Editing a minibinder against a Thermoactinomyces NUMOD4 domain-containing protein

The target is a NUMOD4 domain-containing protein from Thermoactinomyces, taken here as this sequence: MIDRQLLERWEPVKGYEGLYSISNYGRIRREQRVIINIRGNRQVIPEKILRPYYRRGWGKQITLRDRNGKVRTHLVDVLYRKHF

The starting minibinder is: GAEMLEQMVDSLADASEDDDVVKKFQNIARRLKNAENLSKSDKRRELKNILSELSDFVEVDKNGGIKAKVEGYKEEIKMIIELIREELEELDND

A model of the two together, with the target as the first chain:
């Protein structure tokens, strides 16, 4: 692997602060969160490096959920350019 | 292809905070992945079953709350439904 950067750097995804981050390597991370589930119990939603998908004719995509519960599909390259 | 569809549904599961919704999407994603290993007729049957299940999530007002839990996913689920319909059309033309 050719590493042209010494360290992976992470920025909060604009519009999803506290929920998702994007790295200078183009990876997208769901941040760990603690919620109260429907039964009233504390639940930890774990941190995860998300797996984008490729849609022919559209490019690499990822689906994110904002703080209001709205789910949107994003082009990874567009997100990257907004942060780096 | 069914791999792209599996990944799209898996991405919805990753976006969900409700265990019931996560389990339903993960079940569908697994079935989409396995469908590539099926005969043409079995794949067609499985895709029709998945299509019906996804349509029920967004187009049928069912008591029990799953539609409310996926309301924020409505547009993404509709997109997946259309892609499954396209896959079924390709199977019929083959």
């Amino acid at each position: 692997m050719i590493d042209r950067q010494l360290l992976e750097r992470w920025e909060p995804v604009k519009g999803y602060e506290g929920l998702y981050s994007i790295s200078n390597y183009g990876r997208i991370r769901r941040e760990q969160r603690v919620i109260i589930n429907i039964r009233g119990n504390r639940q930890v939603i774990p941190e995860k490096i998300l797996r984008p998908y490729y849609r022919r004719g559209w490019g690499k995509q990822i689906t994110l959920r904002d703080r209001n519960g709205k789910v949107r599909t994003h082009l990874v390259d567009v997100l990257y350019r907004k942060h780096f | 292809g069914a791999e792209m569809l599996e990944q799209m549904v898996d991405s919805l599961a990753d976006a969900s905070e409700d265990d019931d919704v996560v389990k339903k999407f993960q079940n569908i994603a697994r079935r989409l992945k396995n469908a590539e290993n099926l005969s043409k007729s079995d794949k067609r049957r499985e895709l029709k079953n998945i299509l019906s299940e996804l349509s029920d999530f967004v187009e049928v007002d069912k008591n029990g709350g799953i539609k409310a839990k996926v309301e924020g996913y409505k547009e993404e689920i509709k997109m997946i439904i259309e892609l499954i319909r396209e896959e079924l059309e390709e199977l019929d033309n083959d």

Every structure, and every gain, loss or tie in binding, is computed rather than measured.

If you make S11N+M79E in this binder, predicted binding goes up. In helix 1, Asn11 keeps serine's packing against target Tyr53 and hydrogen bond to the target Thr63 backbone, and also bonds to the backbone of target Arg51. In helix 4, Glu79 forms a salt bridge with target Arg55, which methionine only grazed. Neither edit can take the credit alone, and both enter the baseline, the best design so far.

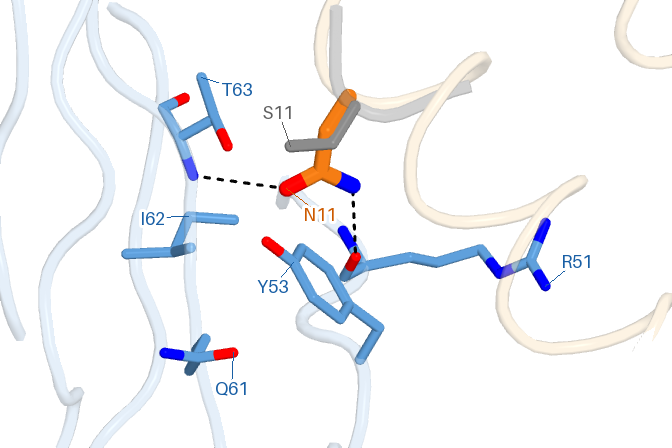
S11N, with the old side chain gray, the new one orange and target residues, including Arg51, Tyr53 and Thr63, blue. Only one of the repeated predictions is pictured each time, with dashes for its possible hydrogen bonds; only those that persist from model to model count as bonds in the text.

The computed binding outcome for E76D, compared with the baseline, is a wash. The shorter aspartate in helix 4 gives up glutamate's hydrogen bond to target Thr73, which suggests that this bond contributes little. Glu76 stays.

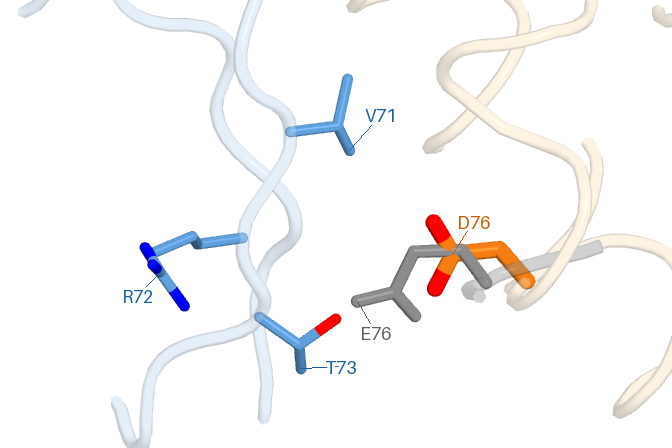
E76D beside target Val71, Arg72 and Thr73.

It seems that L12H is strongly unfavorable to predicted binding. Leu12 in helix 1 only brushes target Thr63 and Val71, yet the histidine candidate cannot be placed reliably on the target. A polar ring may fit poorly here or disturb the binder's own packing.

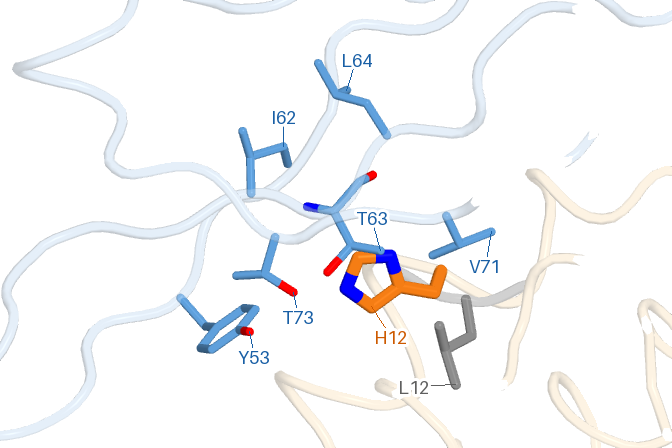
L12H, laid onto the baseline's pose, near target Thr63 and Val71.

After N11V, the binder is expected to bind more loosely. Valine rests against target Tyr53 and Thr63, but its side chain cannot make asparagine's hydrogen bonds to the target backbone, a likely reason for the loss. Binder Asp14 also loses a salt bridge with target Arg30.

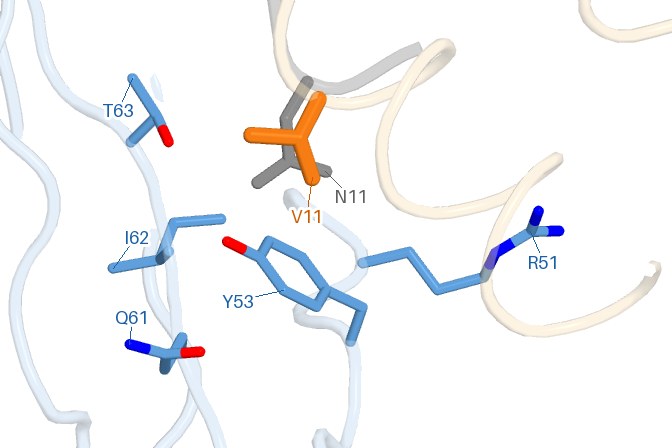
N11V among target Arg51, Tyr53 and Thr63.

Per the model, binding after M8F moves downward. Either side chain at this helix 1 position lies against target Tyr53, but with phenylalanine, binder Met4 loses contact with target Arg55. The rigid ring may fit less comfortably than flexible methionine.

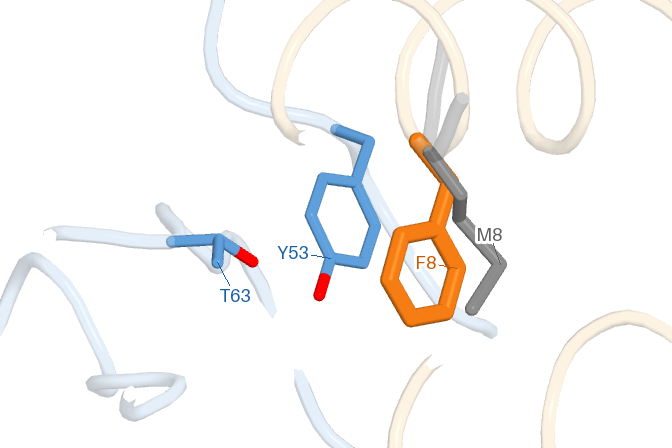
M8F with target Tyr53 and Thr63.

If you make N11E, predicted binding goes down sharply. No dependable bound arrangement emerges, so the cause is uncertain. Glutamate is longer than asparagine and cannot donate hydrogen bonds from its charged side chain, which probably makes it a poor partner for the target's backbone carbonyls.

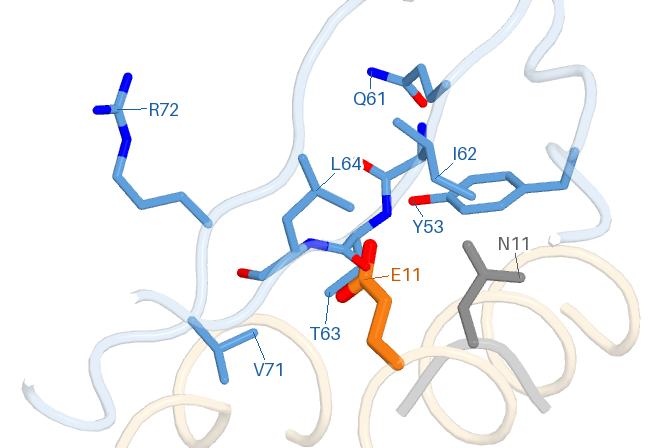
N11E, superimposed on the baseline's pose, near target Tyr53, Ile62 and Thr63.

The modelled outcome for E6L is a loss. Glu6 in helix 1 forms a salt bridge with target Arg51, whereas leucine finds no lasting partner. Binder Asp10 loses its bridge to the same arginine, so these acids may hold it in place together.

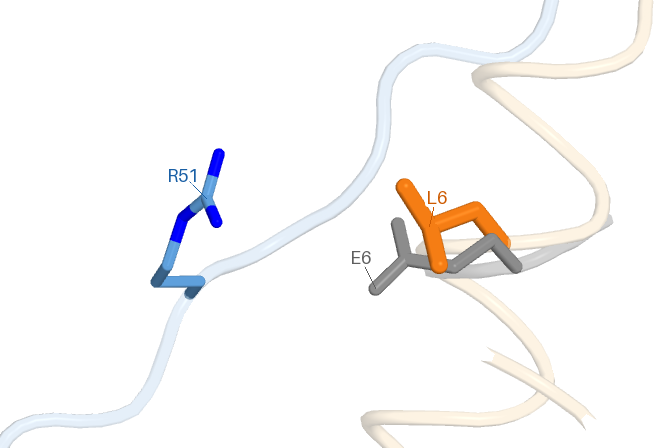
E6L beside target Arg51.

It seems that E17Y, placed in the baseline, is inconsequential for predicted binding. Glu17, in the loop after helix 1, pairs with the charge of target Arg33 and lies against target Ile35 and Ile45. Tyrosine instead hydrogen-bonds to that arginine and packs against it and Ile45, apparently an even trade. The edit is not kept.

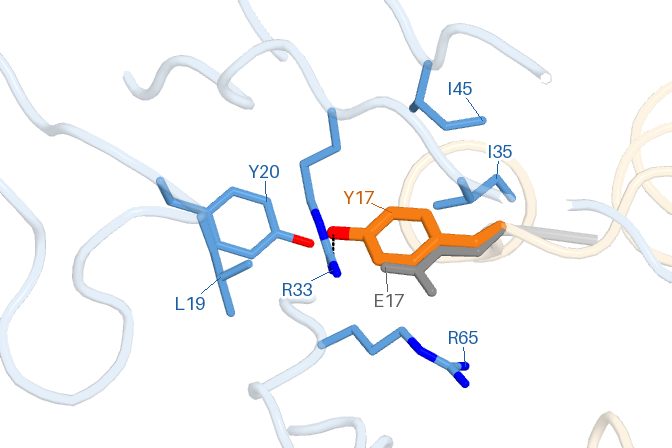
E17Y with target Arg33, Ile35 and Ile45.

After E17Q, the binder is predicted to bind much as before. Glutamine loses the salt bridge to target Arg33 but touches target Ile35, Ile45 and Arg65. A negative charge looks optional here, though the baseline retains it.

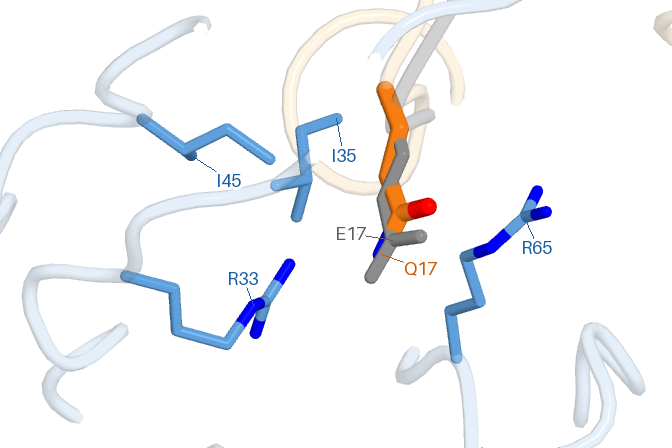
E17Q among target Arg33, Ile35, Ile45 and Arg65.

Per the model, binding after A15N moves steeply downward. Ala15 in helix 1 makes only glancing contact, while asparagine hydrogen-bonds to target Tyr20 and the Thr63 backbone and presses against target Leu64 and Arg65. Meanwhile, binder Asn11 loses its bond to the target Arg51 backbone. The larger side chain may crowd a close-fitting spot at its neighbor's expense.

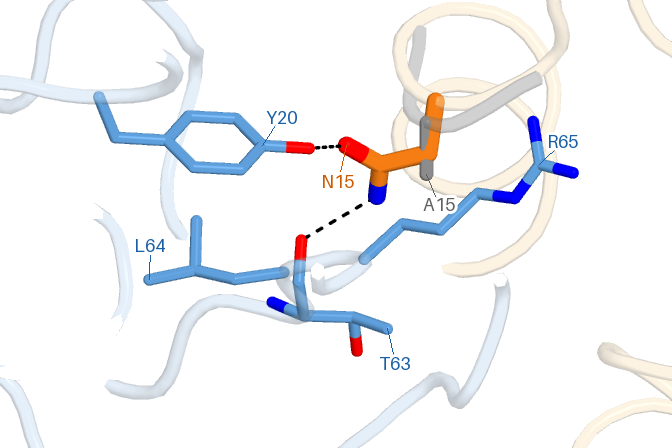
A15N facing target Tyr20, Thr63, Leu64 and Arg65.

If you make N11H, computed binding goes down a long way. Histidine preserves the hydrogen bonds to the backbone of target Arg51 and Thr63 and extends packing to target Pro52, Ile62 and Thr63. These contacts do not explain the loss, although the ring may be too bulky to fit without strain.

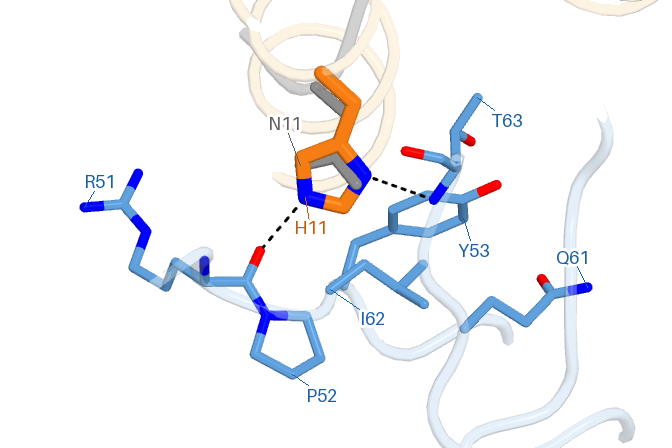
N11H with target Arg51, Pro52, Tyr53, Ile62 and Thr63.

The predicted outcome for E17D, against the baseline, is a wash. Aspartate still touches target Ile35 and forms a salt bridge with target Arg65 in place of Arg33. Having alternative partners nearby may make this loop position forgiving. Glu17 remains.

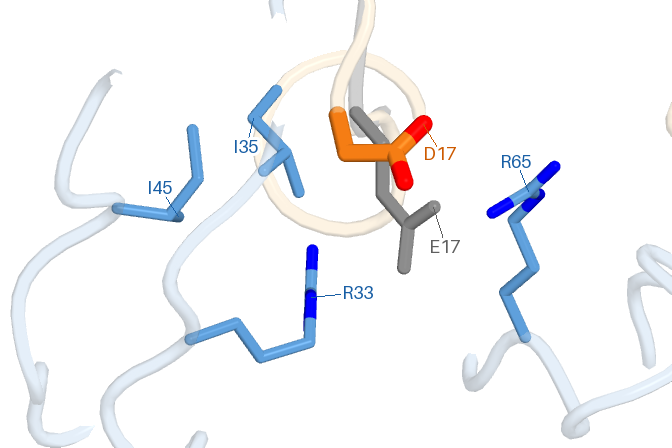
E17D near target Arg33, Ile35 and Arg65.

D19S seems inconsequential for modelled binding. In the baseline, Asp19 of helix 2 scarcely reaches target Gln43, and serine makes no consistent contact. There is apparently little to lose, and the baseline is unchanged.

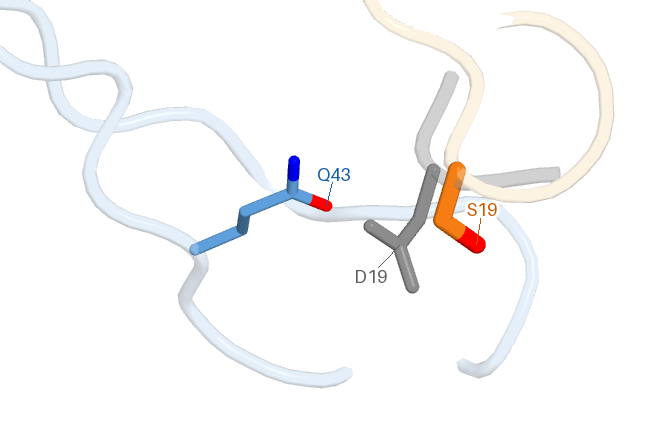
D19S near target Gln43.

After E79Q, the binder is expected to bind about as well as before. Glutamine gives up the salt bridge and packing with target Arg55. This hints that the first candidate's gain did not depend on that bridge, although S11N is never tested alone. Glu79 stays.

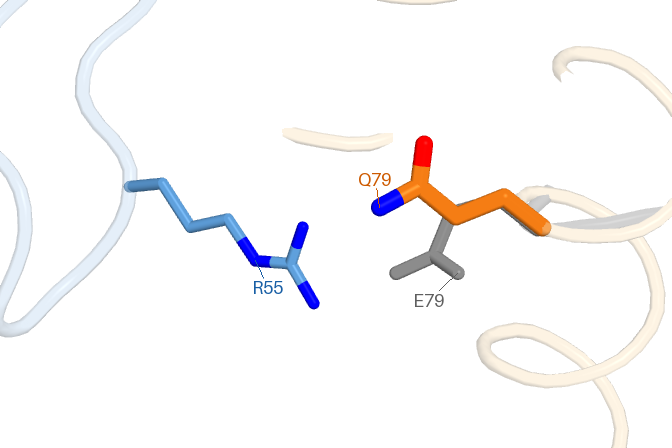
E79Q beside target Arg55.

Per the model, binding after Y73F moves upward. Phenylalanine in helix 4 keeps the ring against target Val71 and drops the hydroxyl that, in the baseline, hydrogen-bonds to target Arg65. Perhaps that bond does not repay the cost of taking the hydroxyl out of water. Phe73 joins the baseline.

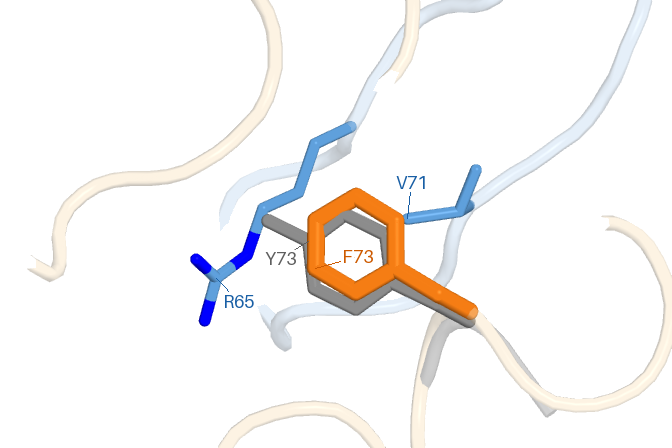
Y73F with target Arg65 and Val71.

If you make N11Y in this new baseline, predicted binding falls heavily. The candidate settles into no trustworthy position on the target. As with histidine, a ring is probably too large for the place where asparagine meets the target backbone.

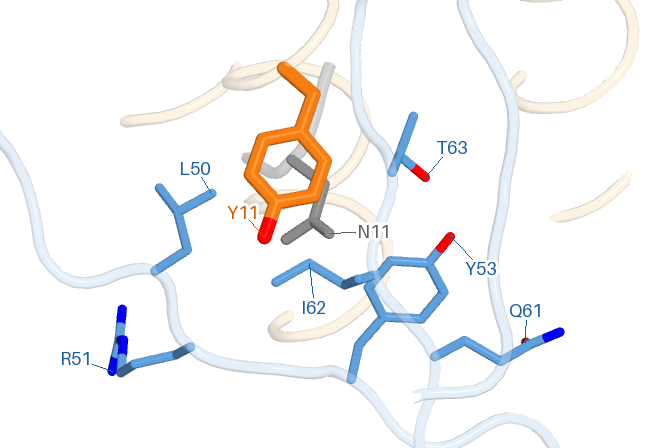
N11Y, overlaid on the baseline's pose, near target Arg51, Tyr53 and Thr63.

The computed outcome for D14Q is a gain. This helix 1 position loses its salt bridge with target Lys48 but keeps its contact with target Leu50 and its main-chain hydrogen bond to target Arg30. The longer glutamine lies along target Arg51 and hydrogen-bonds to its backbone. Binder Ala15 and Phe73 also settle against target Thr63 and Arg65, respectively, suggesting a closer fit overall. Gln14 is carried forward.

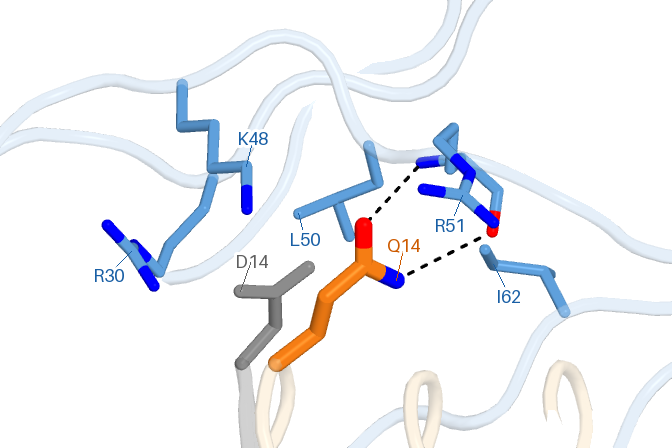
D14Q among target Arg30, Lys48, Leu50 and Arg51.

It seems that L83H is unfavorable to predicted binding. Leucine and histidine alike only skim target Arg55 from helix 4, so the contacts offer no explanation. Leucine may support the binder's own fold better.

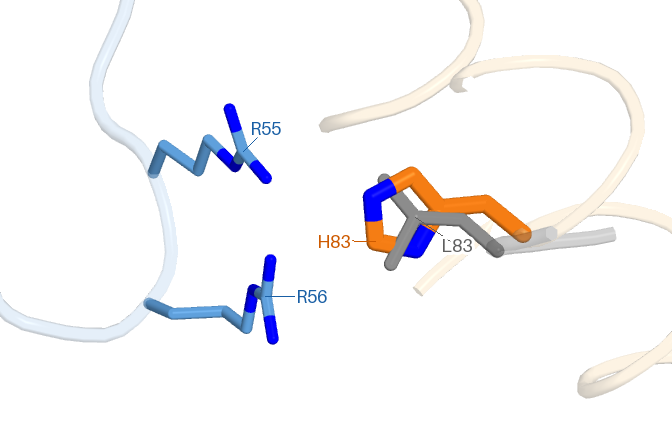
L83H near target Arg55 and Arg56.

After M4D, the binder is predicted to bind as before. Aspartate in helix 1 rests against target Arg55, as methionine does, without forming a salt bridge, and binder Met8 now touches that arginine too. An opposite charge nearby does not guarantee a gain, and Met4 stays.

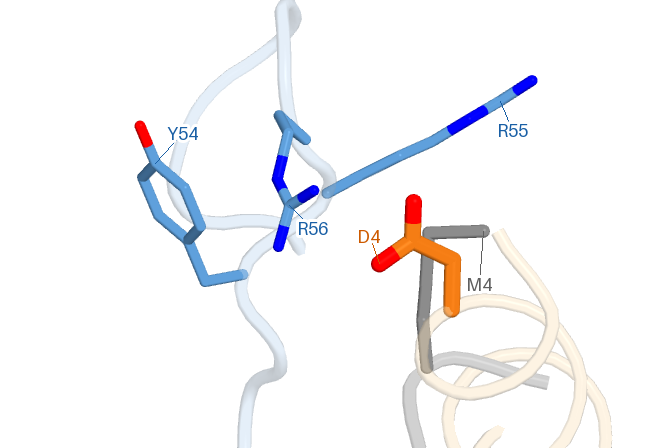
M4D beside target Tyr54, Arg55 and Arg56.

The best design carries S11N+D14Q+Y73F+M79E, has a confidently modelled interface and is predicted to bind far better than the start. Its sequence is: GAEMLEQMVDNLAQASEDDDVVKKFQNIARRLKNAENLSKSDKRRELKNILSELSDFVEVDKNGGIKAKVEGFKEEIKEIIELIREELEELDND

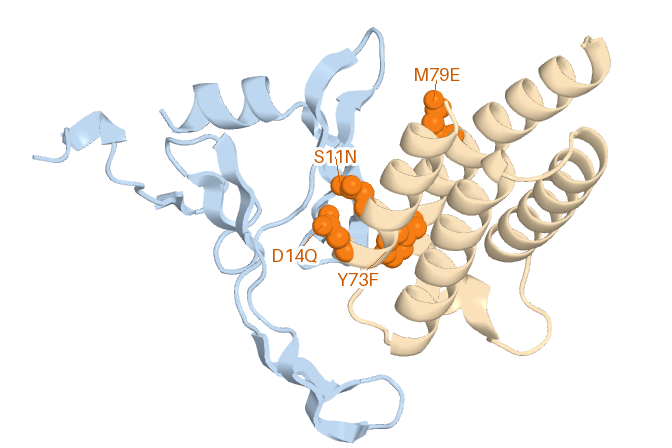
The final complex, with the target pale blue, the binder pale orange and side chains that differ from the start as orange spheres.

Against this target, the predictions favor a helix 1 whose neutral amides hydrogen-bond to the backbone of the target's strands: Asn11 to target Arg51 and Thr63, and Gln14 to target Arg51. Around them, they favor an acid at binder position 6 for that arginine's charge, flexible Met8 against target Tyr53, leucine at 12 and a small alanine at 15. In helix 4, they prefer phenylalanine to tyrosine at 73, against target Val71 and Arg65, and leucine to histidine at 83.

Binder positions 4, 17, 19, 76 and 79 tolerate the replacements tried. The edits to avoid most, given their large predicted losses, put a ring or a negative charge at 11, histidine at 12 or asparagine at 15. Along this stretch of helix 1, a side chain that fits appears to matter more than one that adds contacts.